Antibody substitutions at a helical site on VHS1022

The site on the VHS1022 protein posed a problem of mixed chemistry. Its helices displayed alanine, valine, leucine and isoleucine among polar side chains and charges of both signs, so a binder had to cover nonpolar surface without burying a charge unpaired. Every structure and outcome described here came from computation, and none was measured in an experiment.

Target sequence: MFNVQIINARNLAKKGANLVSTAQINNANRETLESVVKLADRAQELYAIVKESEGGEIPANIKSFIRNADNLRKDYSARAIDPAYSRPERATFETLGNDLSVIVRLAAEIK

Starting antibody Fv: VH: EVQLVESGGGLVKPGGSLKLSCAASGFYFDLFAMSWVRQSPEKRLEWVAEVNKSGSEKYYPDTLTGRFTISRDNAKNTLYLEMTSLRSEDTAMYYCASFQGALDYWGQGTLVTVSA VL: DIVMTQSPSSLAVSVGEKVTMSCRSSQSLRSRETFDNSLAWFQQKPGQSPKMLIYWGDSRASGVPDRFTGSGSGTDFTLTISSVQAEDLAVYYCKQENYPQTFGGGTKLEIK

Computed backbone of the complex, before any changes:
């Protein structure tokens, strides 16, 4: 039980780090980069809480994290098909949206 | 294209001072922590300093505390390292670096030589 | 300070061979609550700056080929190259990220 929660929280933080790298490599704009960096920082904070409690504490902010991640996922999924964005921009949003889907599912495993 | 370009290295006598600069471009500088890492002529790598994205938190090894000061100017996208009371063992290539989760960026380095 | 010891100091292998190199810390890098995540591996090719290969002990940095694998925990860590390529000629360094951060002395990989 406790080891599984620590592993899940660690994997969430890794996915957050990868999200930032993906955004940077794909030259995401400042607004997008700020959003993914903030989410990654929150994933690190969740991991710290779970580590300190030895997996026995469900972080109080996990529901807020899931909501924020899912809102970003919905936003980027919408932008990925929005003709107001260039083809490279739409491809970036699609990739980030797909990554956020994994993050939302992984965060939901932390209960 | 991300670029980190160090400058300000050179030859200095023991007891002297230098201020290094690192000009950053191609990424949003104020979103990431920055570090200085040096490499001796013997190719040993040593972490020198780190500063958080706002510039409010600075970290050094005990052996360099009080002699070296890291700082940043987010308006100019520039990282600094002020070095005082320089000794021969401070002779090294000084790199600025940014560690951004699963990704890292390094400059090409600036050479500091401390010799009488 | 945590001392990082790498072995061997150098080795030479042929293209296609498997390489394993070791990094040992003088103190456990694992917190008492969790799995270790305070170790990185770096590659430095001749005339170049270092480049991160592995972070948090076992996680590949962006763009790093699958042949590079980080493993181990506590005090004993391993970098493995499953099938060495000519471009892998480099010195490999480990770094622990507790304060003060410290590097190992490096392992030089040569290609026969």
């Amino acid at each position: 039980m406790f080891n599984v929660q620590i592993i899940n929280a660690r994997n969430l933080a890794k996915k957050g780090a990868n999200l930032v790298s993906t955004a940077q490599i794909n030259n995401a704009n400042r607004e997008t980069l700020e959003s993914v960096v903030k989410l990654a920082d929150r994933a690190q904070e969740l991991y710290a809480i779970v580590k300190e409690s030895e997996g026995g504490e469900i972080p109080a902010n996990i529901k807020s994290f899931i909501r924020n991640a899912d809102n970003l996922r919905k936003d980027y999924s919408a932008r990925a098909i929005d003709p107001a964005y260039s083809r490279p921009e739409r491809a970036t949003f699609e990739t980030l949206g797909n990554d956020l889907s994994v993050i939302v599912r992984l965060a939901a495993e932390i209960k | 294209e991300v670029q980190l370009v160090e400058s300000g290295g050179g030859l200095v006598k023991p007891g002297g001072s230098l201020k290094l600069s690192c000009a950053a471009s191609g990424f949003y500088f104020d979103l990431f922590a920055m570090s200085w890492v040096r490499q001796s002529p013997e190719k040993r790598l040593e972490w020198v300093a780190e500063v958080n994205k706002s510039g409010s938190e600075k970290y050094y090894p005990d052996t360099l505390t009080g002699r070296f000061t890291i700082s940043r100017d987010n308006a100019k996208n520039t990282l600094y390292l002020e070095m005082t009371s320089l000794r021969s063992e401070d002779t090294a290539m000084y790199y600025c670096a940014s560690f951004q989760g699963a990704l890292d960026y390094w400059g090409q380095g600036t050479l500091v030589t401390v010799s009488a | 300070d945590i001392v990082m010891t790498q072995s061997p100091s150098s080795l030479a292998v042929s293209v296609g061979e498997k390489v394993t190199m070791s990094c040992r810390s003088s103190q456990s890098l694992r917190s008492r609550e969790t799995f270790d995540n305070s170790l990185a591996w770096f590659q430095q090719k001749p005339g170049q700056s270092p480049k991160m290969l592995i972070y948090w002990g076992d996680s590949r940095a962006s763009g790093v080929p699958d042949r590079f694998t980080g493993s181990g925990s506590g005090t004993d860590f391993t970098l493995t190259i499953s099938s060495v390529q000519a471009e892998d000629l480099a010195v490999y360094y480990c770094k622990q990220e507790n304060y003060p951060q410290t590097f190992g002395g490096g392992t030089k990989l040569e290609i026969k």

Numbering is sequential along each chain, with no antibody scheme applied. Binder residues are marked heavy or light, and all others belong to the target.

In the starting model, the first complementarity-determining region of the heavy chain (CDR-H1) lay against Arg30, Leu33 and Val37, while CDR-H3 covered Ser21, Gln24 and Ile25. On the light chain, CDR-L2 faced the basic pair Arg10 and Lys14. Each round applied script-chosen substitutions to the current lead, meaning the best design so far, and was judged against it.

1. The short version for heavy Gln100Arg with light Glu33Asp: likely worse binding. The CDR-H3 glutamine had only grazed the target, whereas the arginine lay against Val20 and formed a salt bridge with Asp41. However, heavy Phe32 lost its packing on Val20 and Val37, and the shortened light residue 33 lost faint contact with Glu52 and Glu54. The new ion pair may not have repaid the lost nonpolar contact, and the starting design remained the current lead.

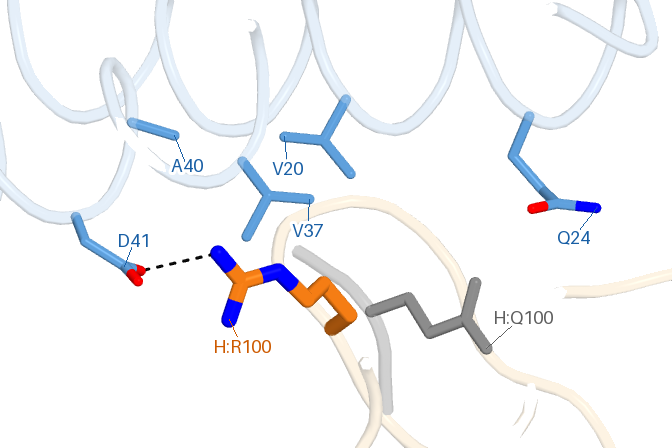
Heavy Gln100Arg is shown with the old side chain in gray, the new one in orange, and target residues including Val20, Val37 and Asp41 in blue. Only one of the repeated predictions is pictured each time, with dashes for its possible hydrogen bonds; the text counts only contacts that most of the models share.

2. Heavy Tyr28Trp and Tyr105Trp were modeled with light Phe35Trp and Trp56Tyr, and they appeared to impair binding severely. Heavy Tyr28 had rested on Asn29, Arg30 and Leu33 and hydrogen-bonded to the Arg30 backbone, heavy Tyr105 had met Gln24, and light Trp56 had covered Ala13 and Lys14. The variant could not be placed reliably. Every position stayed aromatic, which suggested that ring size or shape mattered somewhere among them.

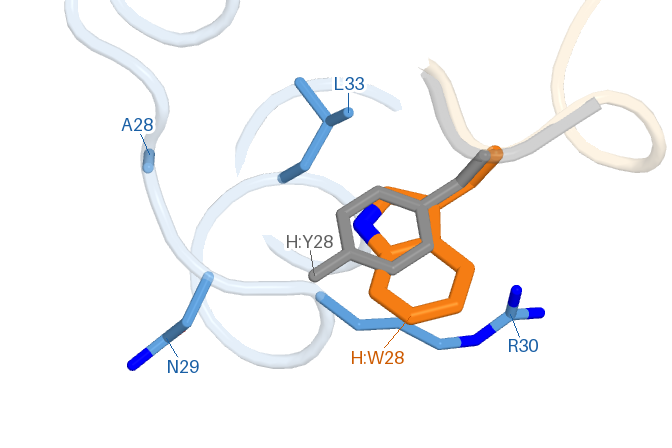
Heavy Tyr28Trp is shown beside Asn29, Arg30 and Leu33.

3. Once heavy Leu103Gly and light Asp36Lys were introduced, the antibody was predicted to become a much weaker binder. Glycine removed the CDR-H3 side chain that had covered Ser21, Gln24 and Ile25, and lysine put a positive charge in CDR-L1 near Arg10. Lost packing and repulsion were both plausible, but no dependable structure emerged.

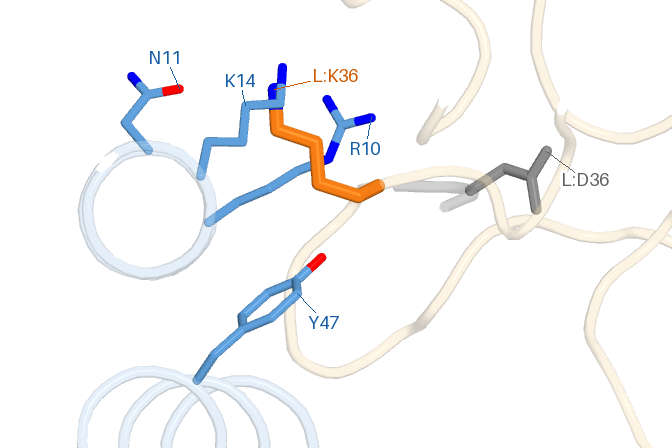
Light Asp36Lys is overlaid on the earlier pose near Arg10, Lys14 and Tyr47.

4. Against the target, the variant with heavy Asp30Tyr and light Tyr55Asn was predicted to perform worse than the current lead. It gave up the acid that paired with Arg30 and the framework tyrosine that hydrogen-bonded to Asn18. Either loss could have mattered, and the new contacts were uncertain.

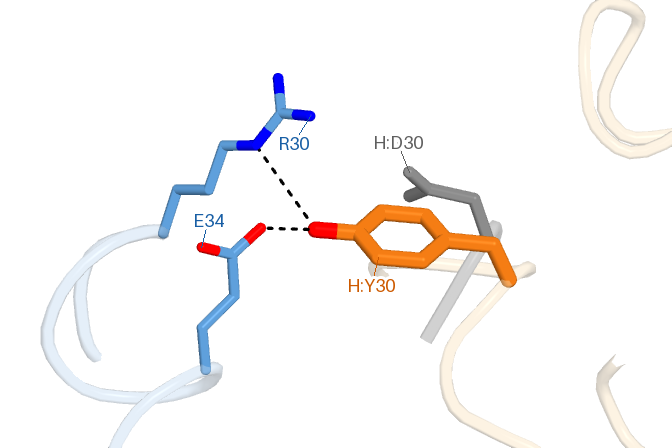
Heavy Asp30Tyr is shown with Arg30 and Glu34.

5. For heavy Phe27Leu with light Ser62Leu, the likely result was worse binding. Heavy residue 27 still only brushed Gln24, while light Leu62 packed against Ser21 and Ile25, which the serine had scarcely reached. Losses elsewhere apparently outweighed this: heavy Phe32 came off Val20, heavy Leu103 came off Gln24, and light Trp56 lost its backbone hydrogen bond to Arg10.

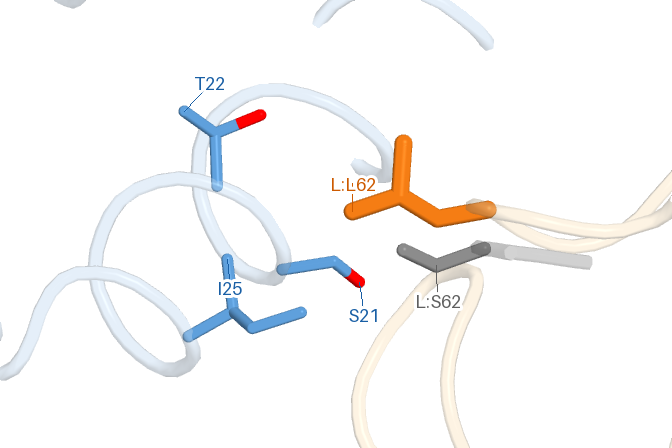
Light Ser62Leu is shown beside Ser21, Thr22 and Ile25.

6. The model here carried heavy Leu31Thr and Leu103Asn, which appeared to impair binding. Heavy Thr31 kept contact with Leu33 but not Glu34, and heavy Asn103 traded packing on Ser21, Gln24 and Ile25 for a backbone hydrogen bond to Ser21. Although heavy Phe32 gained contact with Leu33, the polar replacements probably covered the helices less well.

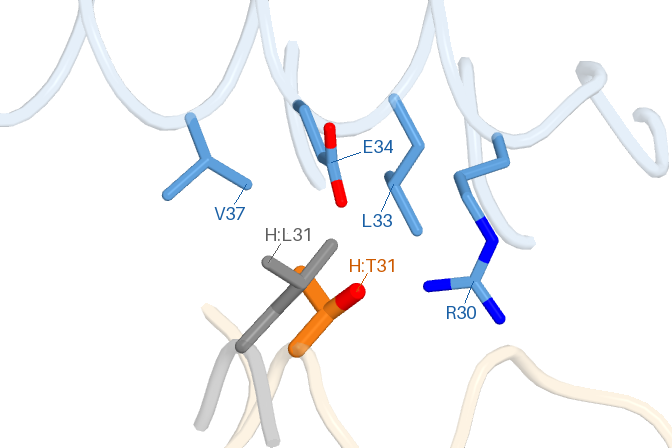
Heavy Leu31Thr is shown with Leu33, Glu34 and Val37.

7. With heavy Asp30Asn and Phe32Val and light Glu33Met and Trp56Gln in place, the antibody was expected to bind far more weakly. The set neutralized the partner of Arg30 and removed the rings covering Val20 and Val37 on one side and Ala13 and Lys14 on the other. No trustworthy pose resulted, and the effects could not be separated.

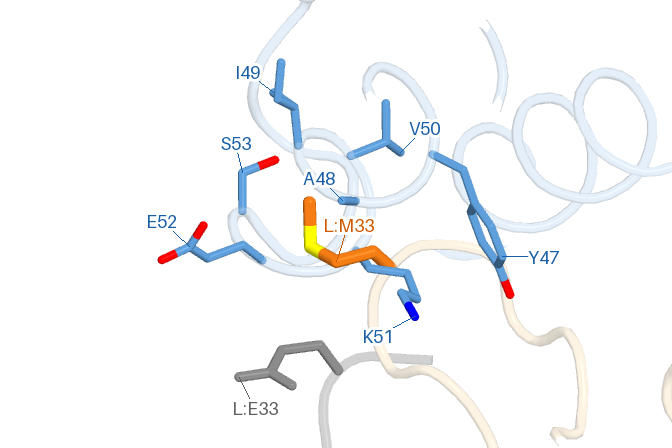
Light Glu33Met is overlaid on the earlier pose near Ala48, Lys51 and Glu52.

8. The variant with heavy Ala102Gly and light Glu33Arg performed better than the current lead in the predictions. Heavy Ala102 had grazed Ala17, Asn18 and Ser21, and the glycine grazed only Ser21. Light Glu33 had sat at the edge of Glu52 and Glu54, and the arginine lightly touched Ala48 and Glu52. Such faint contacts explained little, though replacing an acid near other acids may have eased repulsion. Both substitutions were carried forward.

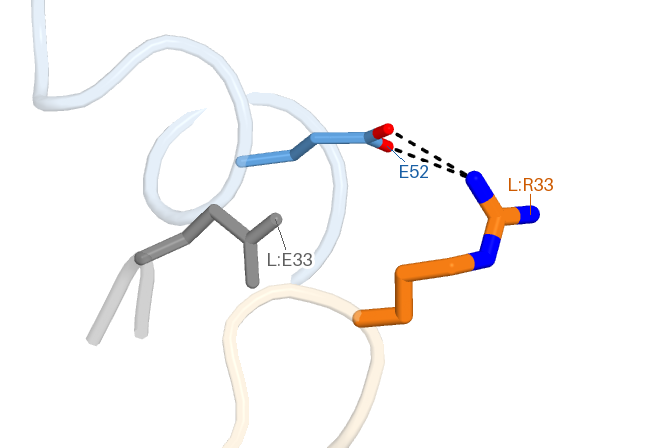
Light Glu33Arg is shown near Glu52, with the old binder overlaid on the new pose.

9. The short version for heavy Leu31Thr with light Arg32Gln: likely much worse binding. In the current lead, heavy Leu31 lay on Leu33 and Glu34, and light Arg32 formed a salt bridge with Glu54. The variant's placement was unreliable, but a smaller nonpolar surface and a missing charge could each have contributed.

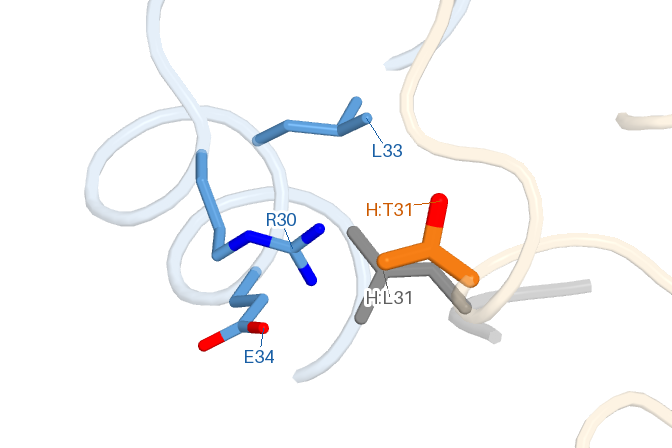
Heavy Leu31Thr is shown beside Arg30, Leu33 and Glu34.

10. Modeled together, heavy Leu31Arg and Tyr105Asn and light Phe35Met and Asp58Tyr appeared to impair binding greatly. Light Asp58 had formed salt bridges with Arg10 and Lys14, which a neutral tyrosine could not replace. Light Phe35 had leaned on Arg10 and Tyr47, and the heavy residues on Leu33, Glu34 and Gln24. With no credible complex, the cause stayed open.

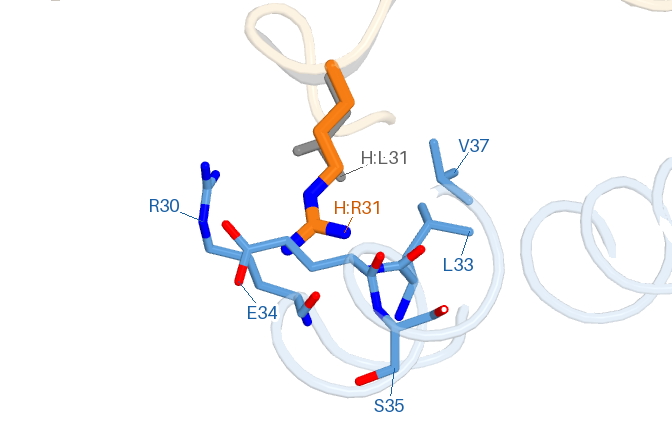
Heavy Leu31Arg is overlaid on the earlier pose near Arg30, Leu33 and Glu34.

11. Once heavy Tyr28Glu and light Asp36Trp were introduced, predicted binding became much weaker. Glutamate lacked the ring that had covered Asn29, Arg30 and Leu33. Light Asp36 had by now paired with Arg10, hydrogen-bonded to Tyr47 and touched Lys51, a polar setting where tryptophan may have fitted poorly. The new arrangement could not be determined.

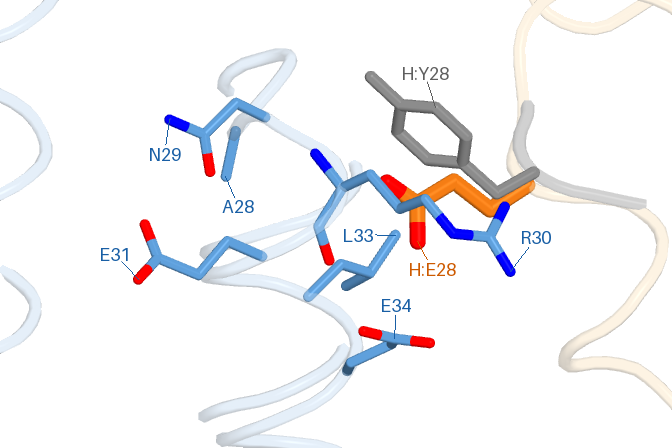
Heavy Tyr28Glu is overlaid on the earlier pose near Asn29, Arg30 and Leu33.

12. Against the target, the heavy Phe32Tyr and Leu103Tyr variant was computed to perform far worse than the current lead. One substitution added a hydroxyl to the ring lying on Val20 and Val37, and the other enlarged the side chain on Ser21, Gln24 and Ile25. A buried polar group or crowding might have been responsible, though no reliable pose confirmed either.

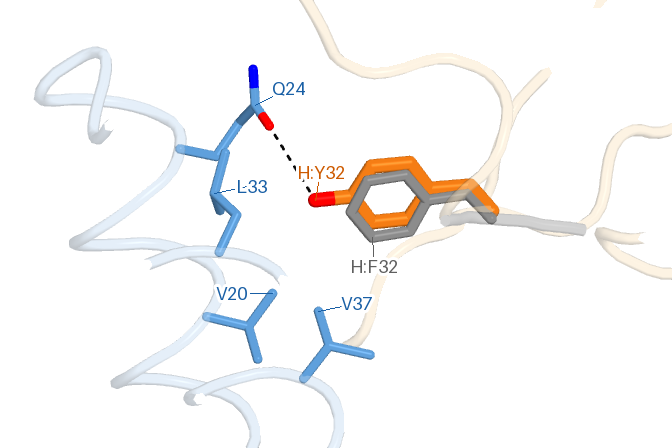
Heavy Phe32Tyr is shown with Val20, Gln24, Leu33 and Val37.

13. In brief, heavy Leu103Asn with Tyr105Phe likely made binding much worse. As in round 6, heavy Asn103 exchanged the leucine's packing for a backbone hydrogen bond to Ser21, while heavy Phe105 stayed on Gln24. Light Ser59 gained packing on Lys14, but light Asp58 lost its salt bridge to that lysine. The repeat pointed to the value of leucine, although it was never replaced alone.

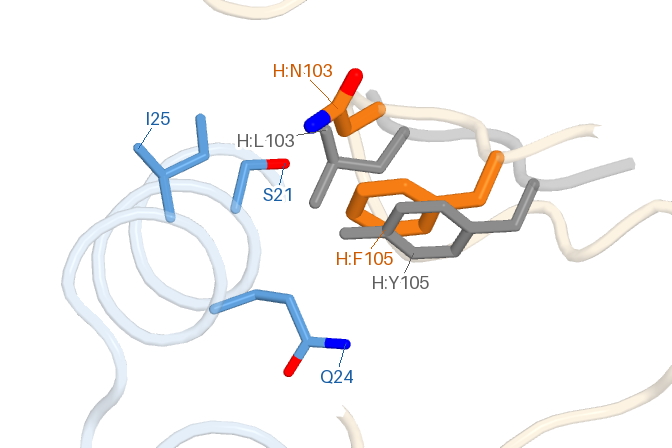
Heavy Leu103Asn and Tyr105Phe are shown beside Ser21, Gln24 and Ile25.

14. This round modeled heavy Gly101Phe with light Phe35Pro, and the pair appeared to enhance binding. The CDR-H3 glycine had made no lasting contact, whereas the phenylalanine settled on Ala17, Val20, Val37 and Ala40, a nonpolar patch well suited to a ring. Heavy Phe32 gave up Val37, and heavy Lys53 regained a salt bridge with Asp41. Light Pro35 lost its predecessor's packing on Arg10 and Tyr47 and only skimmed Lys51. Covering the patch was a plausible source of the gain, but neither substitution was tested alone. Both were carried forward.

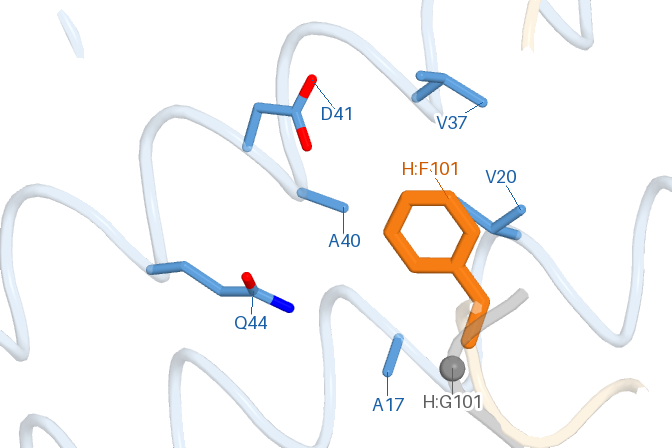
Heavy Gly101Phe is shown with Ala17, Val20, Val37 and Ala40.

15. After light Arg32Asn, Trp56Arg, Asp58Asn and Ser59Asn were introduced, the antibody was modeled as a weaker binder. Light Arg56 hydrogen-bonded to Asn18 in place of packing on Ala13 and Lys14. The salt bridge from light residue 58 to Arg10 disappeared, as did the hydrogen bond from light residue 59 to Lys14, and light Asn32 made no steady contact. The pose shifted, and new bonds from heavy Tyr105 to Gln24 and light Asp36 to Lys14 apparently did not compensate. A more positive CDR-L2 probably suited this basic surface poorly.

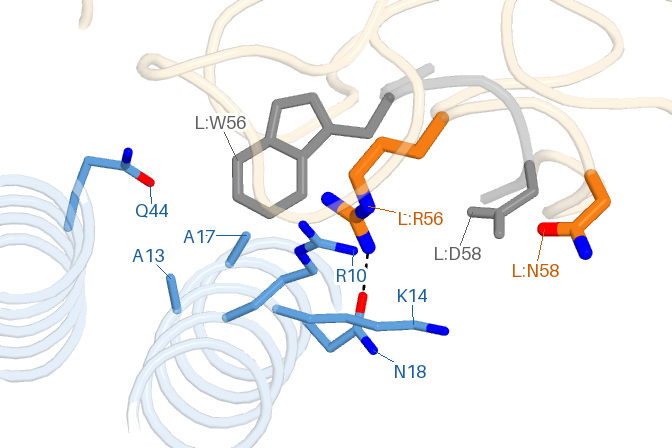
Light Trp56Arg and Asp58Asn are shown near Arg10, Ala13, Lys14 and Asn18.

16. The variant combining heavy Tyr28Val and Asp30Ser with light Pro35Ile and Ser62Asn was predicted to fare worse than the current lead. Heavy Val28 kept only the packing on Arg30, and heavy Ser30 offered that arginine a hydrogen bond in place of a salt bridge. Light Ile35 and Asn62 gained packing on Tyr47 and Ile25 respectively, and light Asp36 switched from Arg10 to Lys51. The thinner CDR-H1 contact may have outweighed those additions.

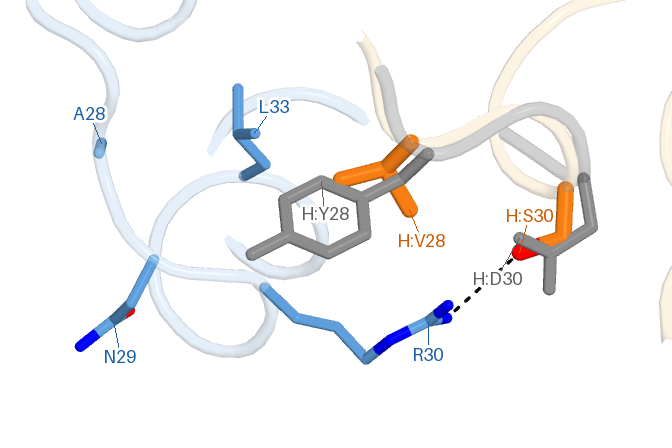
Heavy Tyr28Val and Asp30Ser are shown beside Asn29, Arg30 and Leu33.

17. The short version for heavy Phe32Ser with light Ser59Gln: likely far worse binding. Heavy Phe32 had by then only brushed Gln24, and light Ser59 had hydrogen-bonded to Lys14. These modest contacts did not explain so large a drop, and the variant had no dependable pose. The ring may have supported neighboring binder loops.

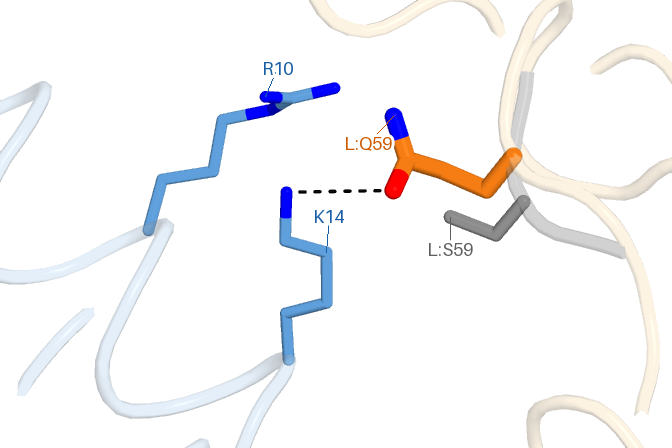
Light Ser59Gln is shown with Arg10 and Lys14.

18. Heavy Asp104Asn was modeled with light Arg32Lys, Asp36Gly and Ser59Thr, and the set appeared to enhance binding. Light Lys32 packed against Lys51, which the arginine had only grazed, while heavy residue 104 had no steady contact before or after. Light Gly36 gave up the Arg10 salt bridge, light Thr59 lost the Lys14 hydrogen bond, and light Arg33 came off Glu52. However, light Pro35 now nestled against Arg10, Ala13 and Tyr47, perhaps because the adjacent glycine let CDR-L1 settle closer. No substitution could be credited alone, and all were kept.

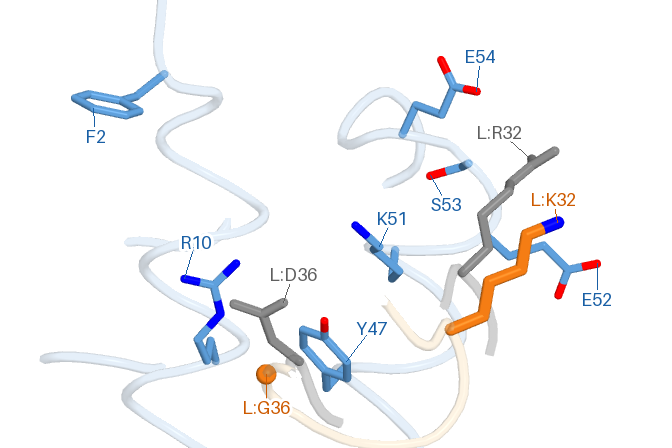
Light Arg32Lys and Asp36Gly are shown near Arg10, Tyr47, Lys51 and Glu54.

The design from round 18 was the best overall, with a confidently modeled interface and far better predicted binding than the start. It carried heavy Gly101Phe, Ala102Gly and Asp104Asn, and light Arg32Lys, Glu33Arg, Phe35Pro, Asp36Gly and Ser59Thr.

Final sequence: VH: EVQLVESGGGLVKPGGSLKLSCAASGFYFDLFAMSWVRQSPEKRLEWVAEVNKSGSEKYYPDTLTGRFTISRDNAKNTLYLEMTSLRSEDTAMYYCASFQFGLNYWGQGTLVTVSA VL: DIVMTQSPSSLAVSVGEKVTMSCRSSQSLRSKRTPGNSLAWFQQKPGQSPKMLIYWGDTRASGVPDRFTGSGSGTDFTLTISSVQAEDLAVYYCKQENYPQTFGGGTKLEIK

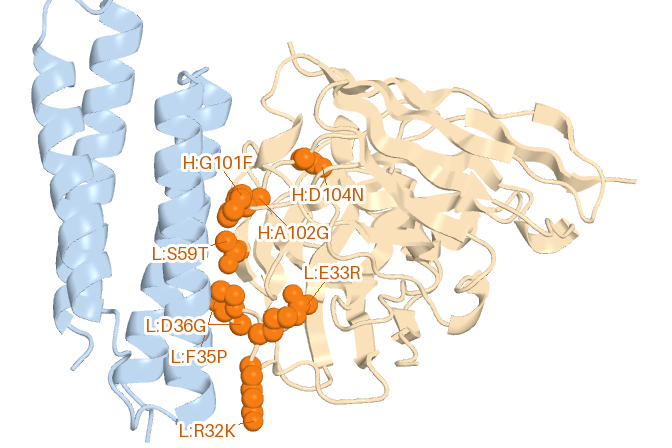
The final complex is shown with the target in pale blue, the binder in pale orange, and side chains that differ from the start as orange spheres.

On the heavy chain, the predictions favored nonpolar coverage flanked by matched charges. Heavy Phe101 covered Ala17, Val20, Val37 and Ala40, with heavy Phe32 also on Val20, heavy Leu103 on Ser21 and Gln24, and heavy Tyr105 on Gln24. Around Arg30 and Leu33, the preferred side chains were a tyrosine at heavy 28, an acid at heavy 30 and a leucine at heavy 31. Heavy Lys53 supplied the countercharge for Asp41.

On the light chain, they favored a large ring at light 56 over Ala13, Lys14, Ala17 and Gln44, an acid at light 58 for Lys14, and a small hydrogen-bonding serine at light 62 for Ser21. CDR-L1 did best with basic residues at light 32 and 33 and a proline and glycine at light 35 and 36, with light Thr34 making a backbone hydrogen bond to Tyr47.

Because substitutions always came in groups, these preferences remained inferences. The predictions disfavored variants that shrank or swapped the heavy 28 and light 56 rings, made heavy 31, 32 or 103 polar, or neutralized heavy Asp30 or light Asp58. A new hydrogen bond or salt bridge generally did not rescue a variant that had lost established packing.